Target, Transportin-1 from Pentapetalae (possibly a single domain of it): MPAALYNSMDKYLQGLFVLANDPVAEVRKLVCAAFVQLTEVLPSSIEPHLRNVMEYMLQVNKDPDEEVALEACEFWSAYCDAQLPPDNLKELLPRLIPVLLSNMAYADDDESLLDAEVVFC

Starting design, a 68-residue minibinder: PRRAKRIFDLLKRIYEYFKDNGFISDDSDDDDDDDYYYWFFVFQKFADIDEDDWDRAIRRFRRIYDDD

Computed backbone of the complex, before any changes:
Amino acid sequence: MPAALYNSMDKYLQGLFVLANDPVAEVRKLVCAAFVQLTEVLPSSIEPHLRNVMEYMLQVNKDPDEEVALEACEFWSAYCDAQLPPDNLKELLPRLIPVLLSNMAYADDDESLLDAEVVFC
Amino acid sequence: PRRAKRIFDLLKRIYEYFKDNGFISDDSDDDDDDDYYYWFFVFQKFADIDEDDWDRAIRRFRRIYDDD
Repeated sequence: MPAALYNSMDKYLQGLFVLANDPVAEVRKLVCAAFVQLTEVLPSSIEPHLRNVMEYMLQVNKDPDEEVALEACEFWSAYCDAQLPPDNLKELLPRLIPVLLSNMAYADDDESLLDAEVVFC
Repeated sequence: PRRAKRIFDLLKRIYEYFKDNGFISDDSDDDDDDDYYYWFFVFQKFADIDEDDWDRAIRRFRRIYDDD
């Protein structure tokens, strides 16, 4: 067991959590991308902190910056691909799915509504 | 339109994840067009999703895939 690597990873993850609230959107996107990469490559590093990471990624899905919010979608795909615990994701679905559905609605209706508003002007 | 497809693909991946792990029983065995509507319905009940939000998503899904 690489205990030294495990301890370094824990400190790395804690540093990511500190940066997760950074006011700069690009920092938040990079933090999110780091969690996605860890989930894809080292899912065992995520498992001890899984609930905290999942709660964070749910907040990232609500981020006003579109690129940050879409990065969180990559995390949920990686969660499924890595076969992380299904019970933990199931608990979150009532909160996660409405956010994802809201993001889906933005893609088509907002552009159509903008065209209708221009006609009024 | 890429965002809506990305999110649809994510929802489908989550559905299959729970099916593969035995949380969802699915008598359909492939990805035919009829299966799109069925897995939406199963997933809506499984995830306890608000009916108004789900109705919007189904209408979006049909527009994305029926227009092709």

The site was a mostly helical stretch of the target from Glu66 to Asp110, mixing hydrophobic residues such as Leu70, Leu93, Ile97 and Met104 with acidic ones such as Glu74 and Asp81. The binder laid its first helix along it, with further contacts from two more helices and the connecting loops.

Every structure and binding effect here was predicted, and nothing was measured. Each mutant was made from, and compared with, the best design so far, called the incumbent. Edited residues are always the binder's, and the residues they touch are the target's.

## Mutant 1: R3M, A4V, I7N

In the first helix, Arg3 formed a salt bridge with the target's Glu66, Ala4 grazed Met104, and Ile7 lay against Leu100, Asn103 and Met104. The mutant came out far ahead in the prediction and became the incumbent.

Met3 gave up the salt bridge but added Ala69 to its neighbors, Val4 settled against Met104, and Asn7 hydrogen-bonded to Asn103. Closer nonpolar packing beside a matched polar pair may explain the gain, though no edit can be credited alone.

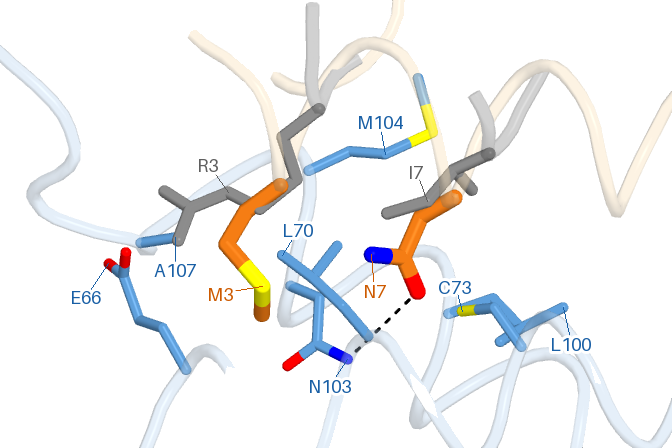
R3M and I7N near the target's Glu66, Leu70, Asn103 and Met104, with old side chains gray, new ones orange and target residues blue. Throughout, dashed lines are the polar contacts of just the one model drawn; the text counts only contacts that most of the models share.

## Mutant 2: M3Q, F18L, D53S

Met3 touched the target's Ala69, Leu70 and Ala107, Phe18 covered Pro86, Leu89, Lys90 and Leu93, and Asp53 in the third helix hydrogen-bonded to Tyr106. In the prediction, this mutant fell far behind.

Gln3 lost both alanines, Leu18 hardly reached its patch, and Ser53 dropped the hydrogen bond. Each edit thinned the interface, so the cost may have been shared.

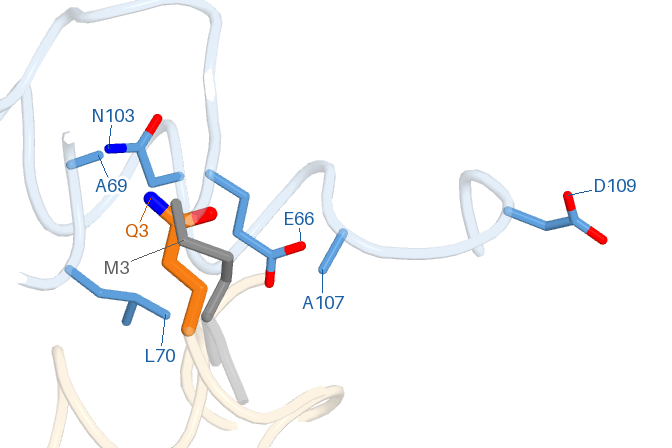
M3Q beside the target's Glu66, Ala69, Leu70 and Ala107.

## Mutant 3: Y17F, F23Y

Tyr17 lay among the target's Cys80, Gln83, Pro86 and Leu89 and hydrogen-bonded to the Leu84 backbone, while Phe23, in a loop, rested on Pro86 and Lys90. The prediction put the mutant about level with the incumbent, which stayed.

Phe17 lost the hydrogen bond but added Tyr79, and Tyr23 bonded to Asp87. Either both hydroxyls mattered little or their effects cancelled.

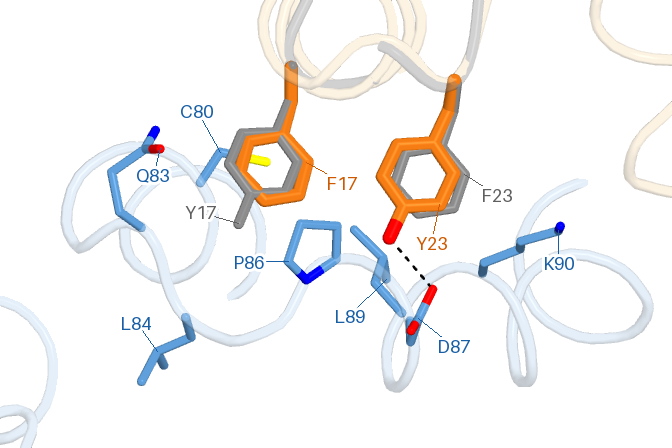
Y17F and F23Y with the target's Cys80, Leu84, Pro86 and Asp87.

## Mutant 4: M3A, L10P, F46M

Met3 lay against the target's Ala69 and Leu70, Leu10 against Cys73, Trp76 and Leu100, and Phe46, in the second helix, against Lys90 and Leu93. This combination came out far behind in the prediction.

Ala3 made only glancing contact, Pro10 kept just Cys73, and Met46 just Leu93. Proline lacks the backbone NH a helix needs, and a distorted helix might explain why the binder's Arg6 also lost its salt bridge to Glu74.

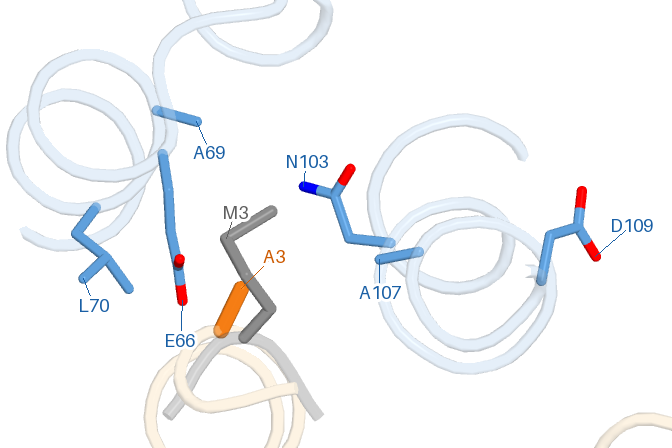
M3A near the target's Glu66, Ala69, Leu70 and Asn103.

## Mutant 5: D53L, D67N

Asp53 hydrogen-bonded to the target's Tyr106, while Asp67, near the binder's end, had no steady partner. The predicted result was roughly a tie, and neither edit was kept.

Leu53 leaned on Leu101 and Tyr106, and Asn67 stayed clear of the target. Nonpolar contact apparently made up for the lost hydrogen bond.

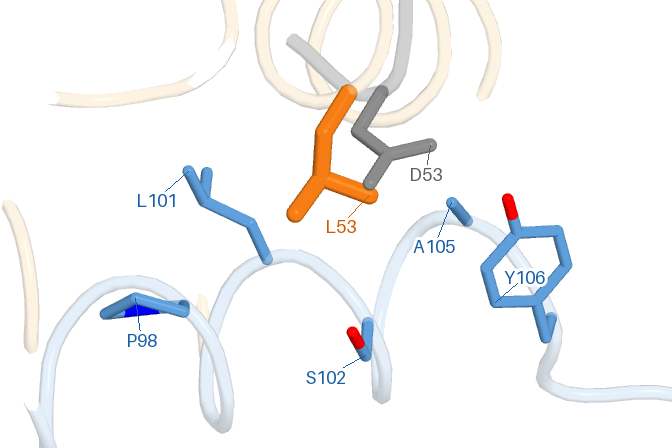
D53L beside the target's Leu101, Ala105 and Tyr106.

## Mutant 6: I64A, D67N

Neither Ile64 nor Asp67, both late in the third helix, touched the target steadily. The mutant came out ahead in the prediction and took over as incumbent.

The new residues made no steady contact either. Elsewhere, the binder's Ala47 gained the target's Pro98 and its Asp53 gained Leu101, hinting at a small shift in seating, but the contacts do not really explain the improvement.

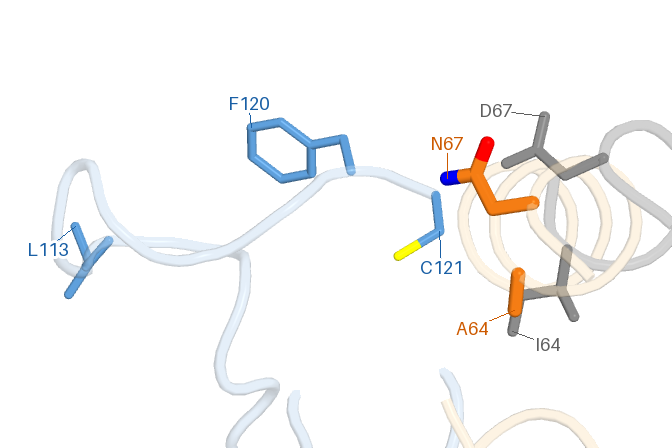
I64A and D67N, shown with the target's Leu113, Phe120 and Cys121.

## Mutant 7: A47V, R60K

Ala47, in the loop after the second helix, sat against the target's Pro94, Ile97 and Pro98. Arg60 hydrogen-bonded to the backbone of Met104, Ala105 and Ala107. The pair finished behind in the prediction.

Val47 added Leu93, and Lys60 traded the backbone bonds for a salt bridge with Asp109. Lysine cannot reproduce arginine's spread of hydrogen-bond donors, which may have outweighed the new contacts.

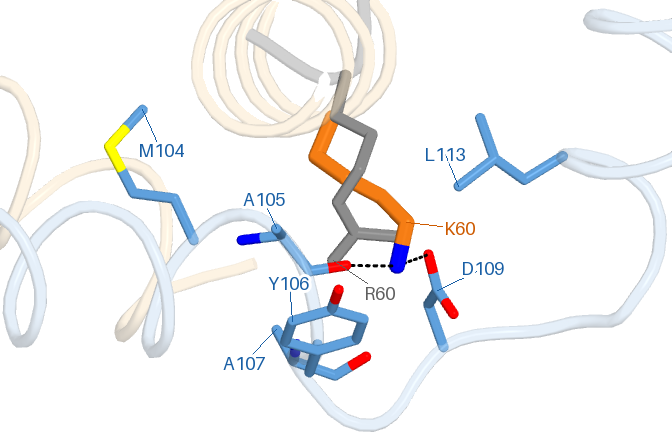
R60K with the target's Met104, Ala105, Ala107 and Asp109.

## Mutant 8: L10E, A47M, N67M

Leu10 contacted the target's Cys73, Trp76 and Leu100, Ala47 sat by Pro94, Ile97 and Pro98, and Asn67 had no steady partner. The prediction left this mutant far behind.

It could not be placed reliably on the target, so its contacts are unknown. A charged glutamate in leucine's hydrophobic spot is a plausible cause.

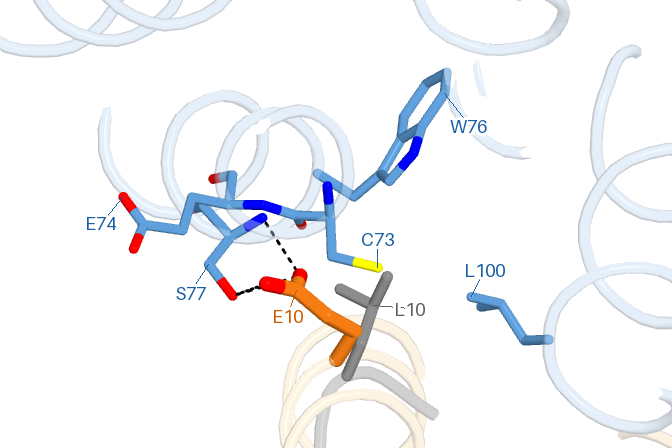
L10E near the target's Cys73, Trp76 and Leu100.

## Mutant 9: F43I, R60K

Phe43, in the second helix, touched the target's Ile97, and Arg60 held the backbone from Met104 to Ala107. Together the edits came out far behind in the prediction.

Ile43 still reached Ile97, while Lys60 kept only the Ala107 backbone bond and paired with Asp110. Again a salt bridge seemed a poor substitute, though losing the Phe43 ring may also have loosened the binder's own fold.

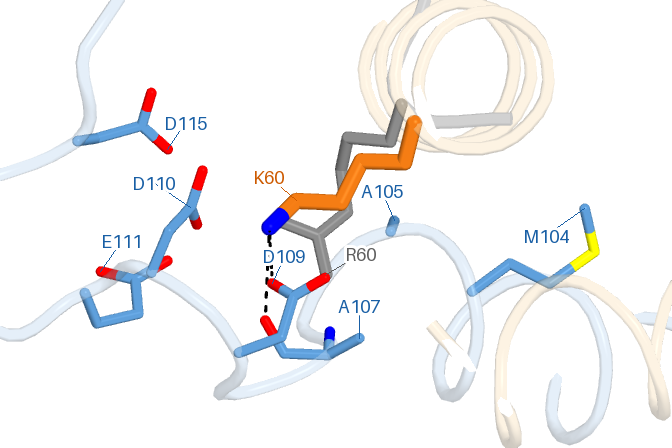
R60K with the target's Ala105, Ala107 and Asp110.

## Mutant 10: Y17R, F43V, I49F

Tyr17 filled the space between the target's Cys80 and Leu89, Phe43 met Ile97, and the loop residue Ile49 touched Pro98 and Leu101. This mutant trailed far behind in the prediction.

No trustworthy binding arrangement emerged. Removing two aromatic rings and adding a bulkier one elsewhere may have disrupted both fold and interface.

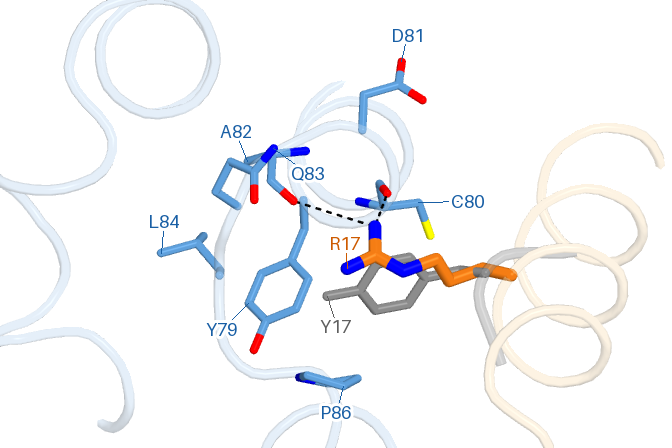
Y17R among the target's Cys80, Gln83, Leu84 and Pro86.

## Mutant 11: Y17F, A47V

Tyr17 hydrogen-bonded to the target's Leu84 backbone, and Ala47 nestled by Pro94, Ile97 and Pro98. The prediction placed the mutant far behind.

Phe17 again exchanged its hydrogen bond for contact with Tyr79, and Val47 added Leu93, but the binder's Ile14, Asp53 and Arg56 lost contacts. Since Y17F was tolerated in mutant 3, valine may have nudged the binder out of position, although that earlier test had a different background and partner edit.

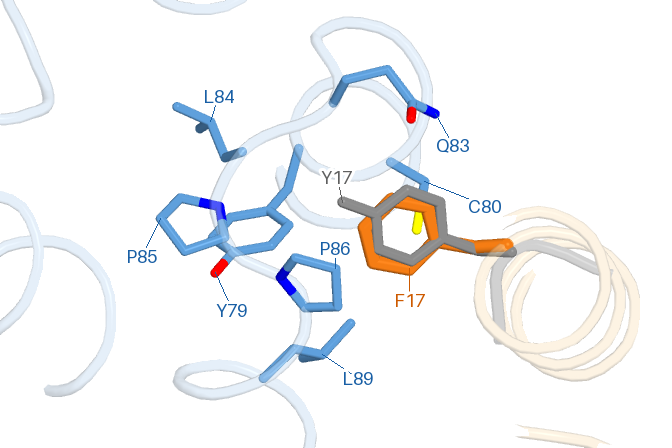
Y17F beside the target's Tyr79, Cys80, Leu84 and Pro86.

## Mutant 12: N21Y, A47S

Asn21, at the end of the first helix, touched the target's Pro86, and Ala47 faced Pro94, Ile97 and Pro98. These edits landed far behind in the prediction.

Tyr21 gained a hydrogen bond to the Gln83 backbone, but Ser47 only brushed Ile97. A hydroxyl probably suited that nonpolar patch less well than a bare methyl group.

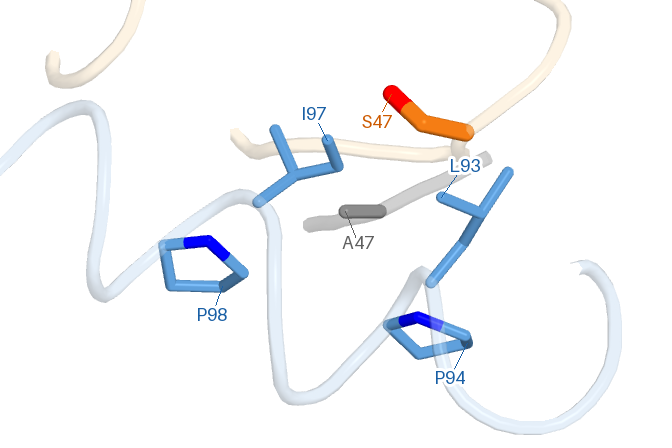
A47S facing the target's Pro94, Ile97 and Pro98.

## Mutant 13: P1K, R6N, N21M

Pro1 grazed the target's Asp109 and Asp110, and Asn21 touched Pro86. Arg6 formed a salt bridge with Glu74 and hydrogen bonds with Ser77 and the Cys73 backbone. The mutant came out behind in the prediction.

Lys1 made a backbone hydrogen bond to Asp108 and Met21 kept Pro86, but Asn6 retained only Leu70. Losing arginine's polar network was the likeliest cost.

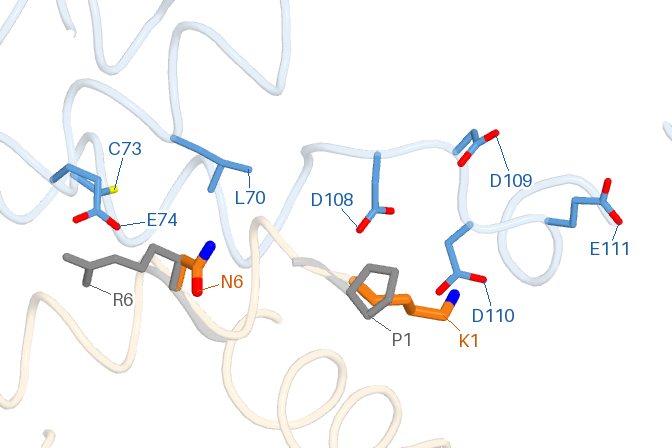
R6N and P1K with the target's Leu70, Cys73, Glu74 and Asp108.

## Mutant 14: V4W, Y17I

Val4 rested on the target's Met104, and Tyr17 lay against Cys80, Gln83, Pro86 and Leu89. In the prediction, the pair ended far behind.

The modelled complex was too uncertain to read. Tryptophan may have been too large for position 4, or isoleucine unable to replace a flat ring at 17.

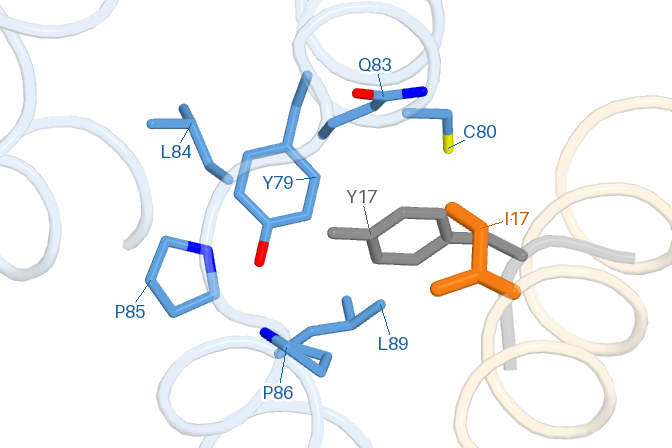
Y17I near the target's Cys80, Gln83, Pro86 and Leu89.

## Mutant 15: R2K, I49Y

Arg2 paired with the target's Glu67 and touched Leu70, while Ile49 met Pro98 and Leu101. The predicted outcome put this mutant far behind.

Lys2 found no steady partner, and Tyr49 merely skimmed Pro98. The binder's Arg6 and Asn7 also lost hydrogen bonds, suggesting a shift across the interface.

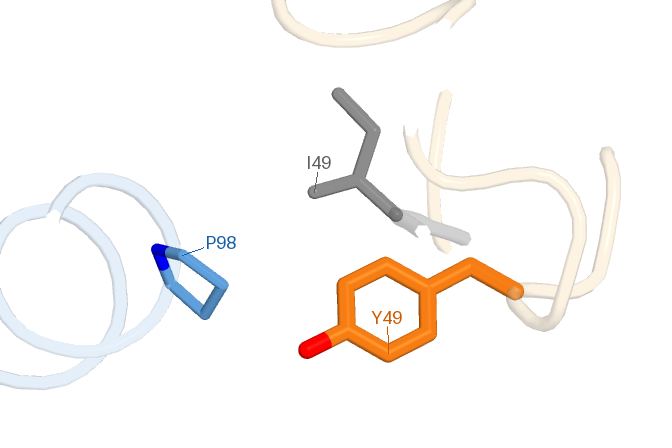
I49Y by the target's Pro98, with the old binder laid onto the new pose.

## Mutant 16: F23Y, F46M

Phe23 touched the target's Pro86, Asp87 and Lys90, and Phe46 covered Lys90 and Leu93. This mutant, too, came out far behind in the prediction.

Tyr23 bonded to Asp87 and Met46 kept its neighbors, so local contacts explain little. F23Y had been tolerated in mutant 3, which casts some suspicion on replacing the rigid Phe46 ring with a flexible chain.

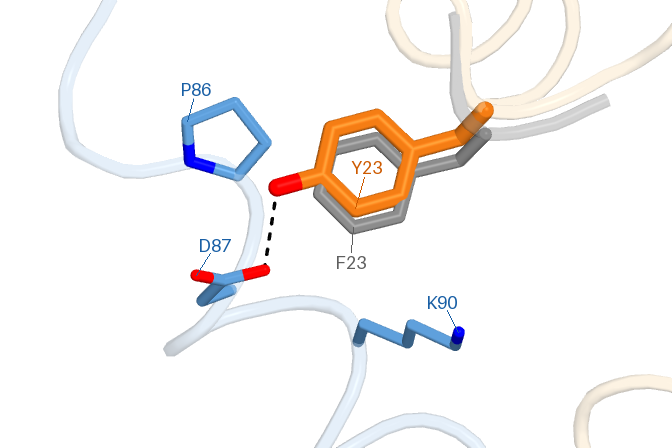
F23Y against the target's Pro86, Asp87 and Lys90.

## Mutant 17: R2W, Y17Q, F43K

Arg2 formed a salt bridge with the target's Glu67, Tyr17 lay between Cys80 and Leu89, and Phe43 touched Ile97. The trio fell far behind in the prediction.

The binder's position could not be resolved with confidence. It had lost a charge pair and swapped two rings for polar chains, and any of these could have hurt.

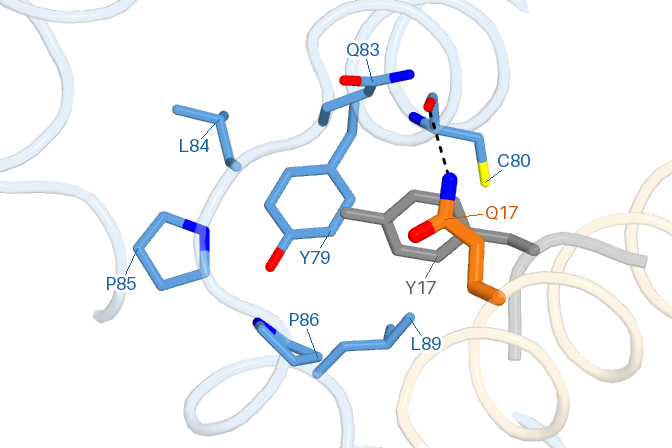
Y17Q among the target's Cys80, Gln83, Leu84 and Leu89.

## Mutant 18: L11I, A47E

Leu11 pressed against the target's Ile97 and Leu100, and Ala47 against Pro94, Ile97 and Pro98. The prediction had the mutant far behind.

Ile11 exchanged Ile97 for Leu101, and Glu47 held no steady contact. The nonpolar patch probably offered nothing to a carboxylate.

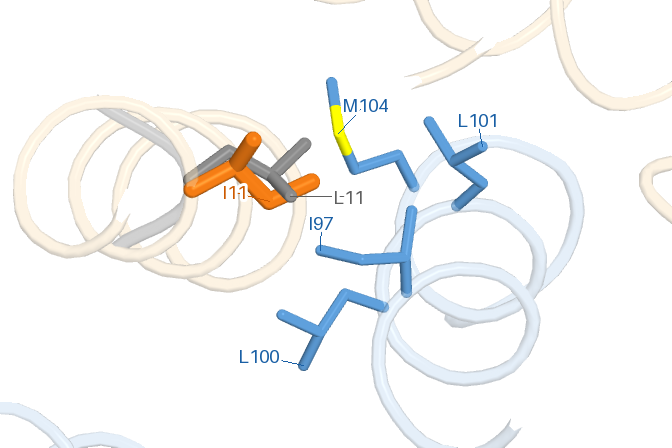
L11I with the target's Ile97, Leu100 and Leu101.

## Mutant 19: L11N, F23M, R60Q

Leu11 touched the target's Ile97 and Leu100, Phe23 lay over Pro86, Asp87 and Lys90, and Arg60 bonded to the backbone from Met104 to Ala107. The mutant finished far behind in the prediction.

Asn11 scarcely met its hydrophobic neighbors, Met23 lost Asp87, and Gln60 bonded only to Met104. Weaker packing and fewer hydrogen bonds likely both contributed.

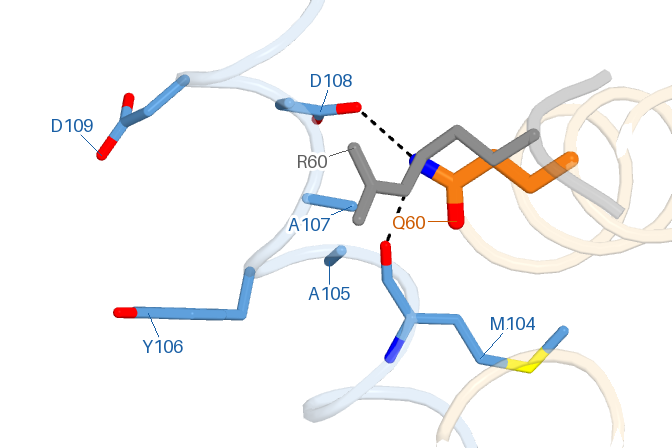
R60Q beside the target's Met104, Ala105 and Ala107.

## What the target wants

The best design was mutant 6, which carried R3M, A4V, I7N, I64A and D67N and came out far ahead of the start in the prediction.

Final sequence: PRMVKRNFDLLKRIYEYFKDNGFISDDSDDDDDDDYYYWFFVFQKFADIDEDDWDRAIRRFRRAYDND

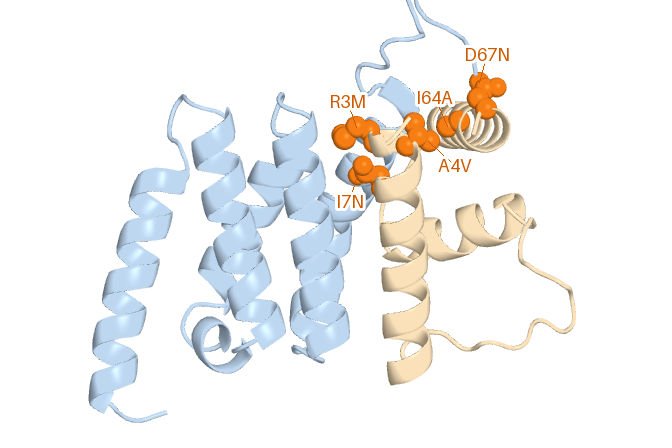
The final complex, with the target pale blue, the binder pale orange and side chains that differ from the start as orange spheres.

Because edits always came in groups, preferences at single positions remain inferences. The predictions favored a first helix with nonpolar side chains at binder positions 3, 4, 10 and 11, facing the target's Leu70, Cys73, Ile97, Leu100 and Met104, and with Asn7 paired to the target's Asn103. They favored aromatic rings at binder positions 17, 18, 23, 43 and 46, covering the target from Cys80 to Ile97, and a small alanine at 47 beside Ile49.

Arginine was preferred at binder positions 2 and 6, opposite the target's Glu67 and Glu74, and at 60, where it bonded to the target's backbone. Binder position 53 tolerated aspartate or leucine.

The predictions argued against proline in the first helix, polar or charged residues at binder positions 10, 11 and 47, extra bulk at 47 or 49, loss of the rings, and lysine as a stand-in for arginine.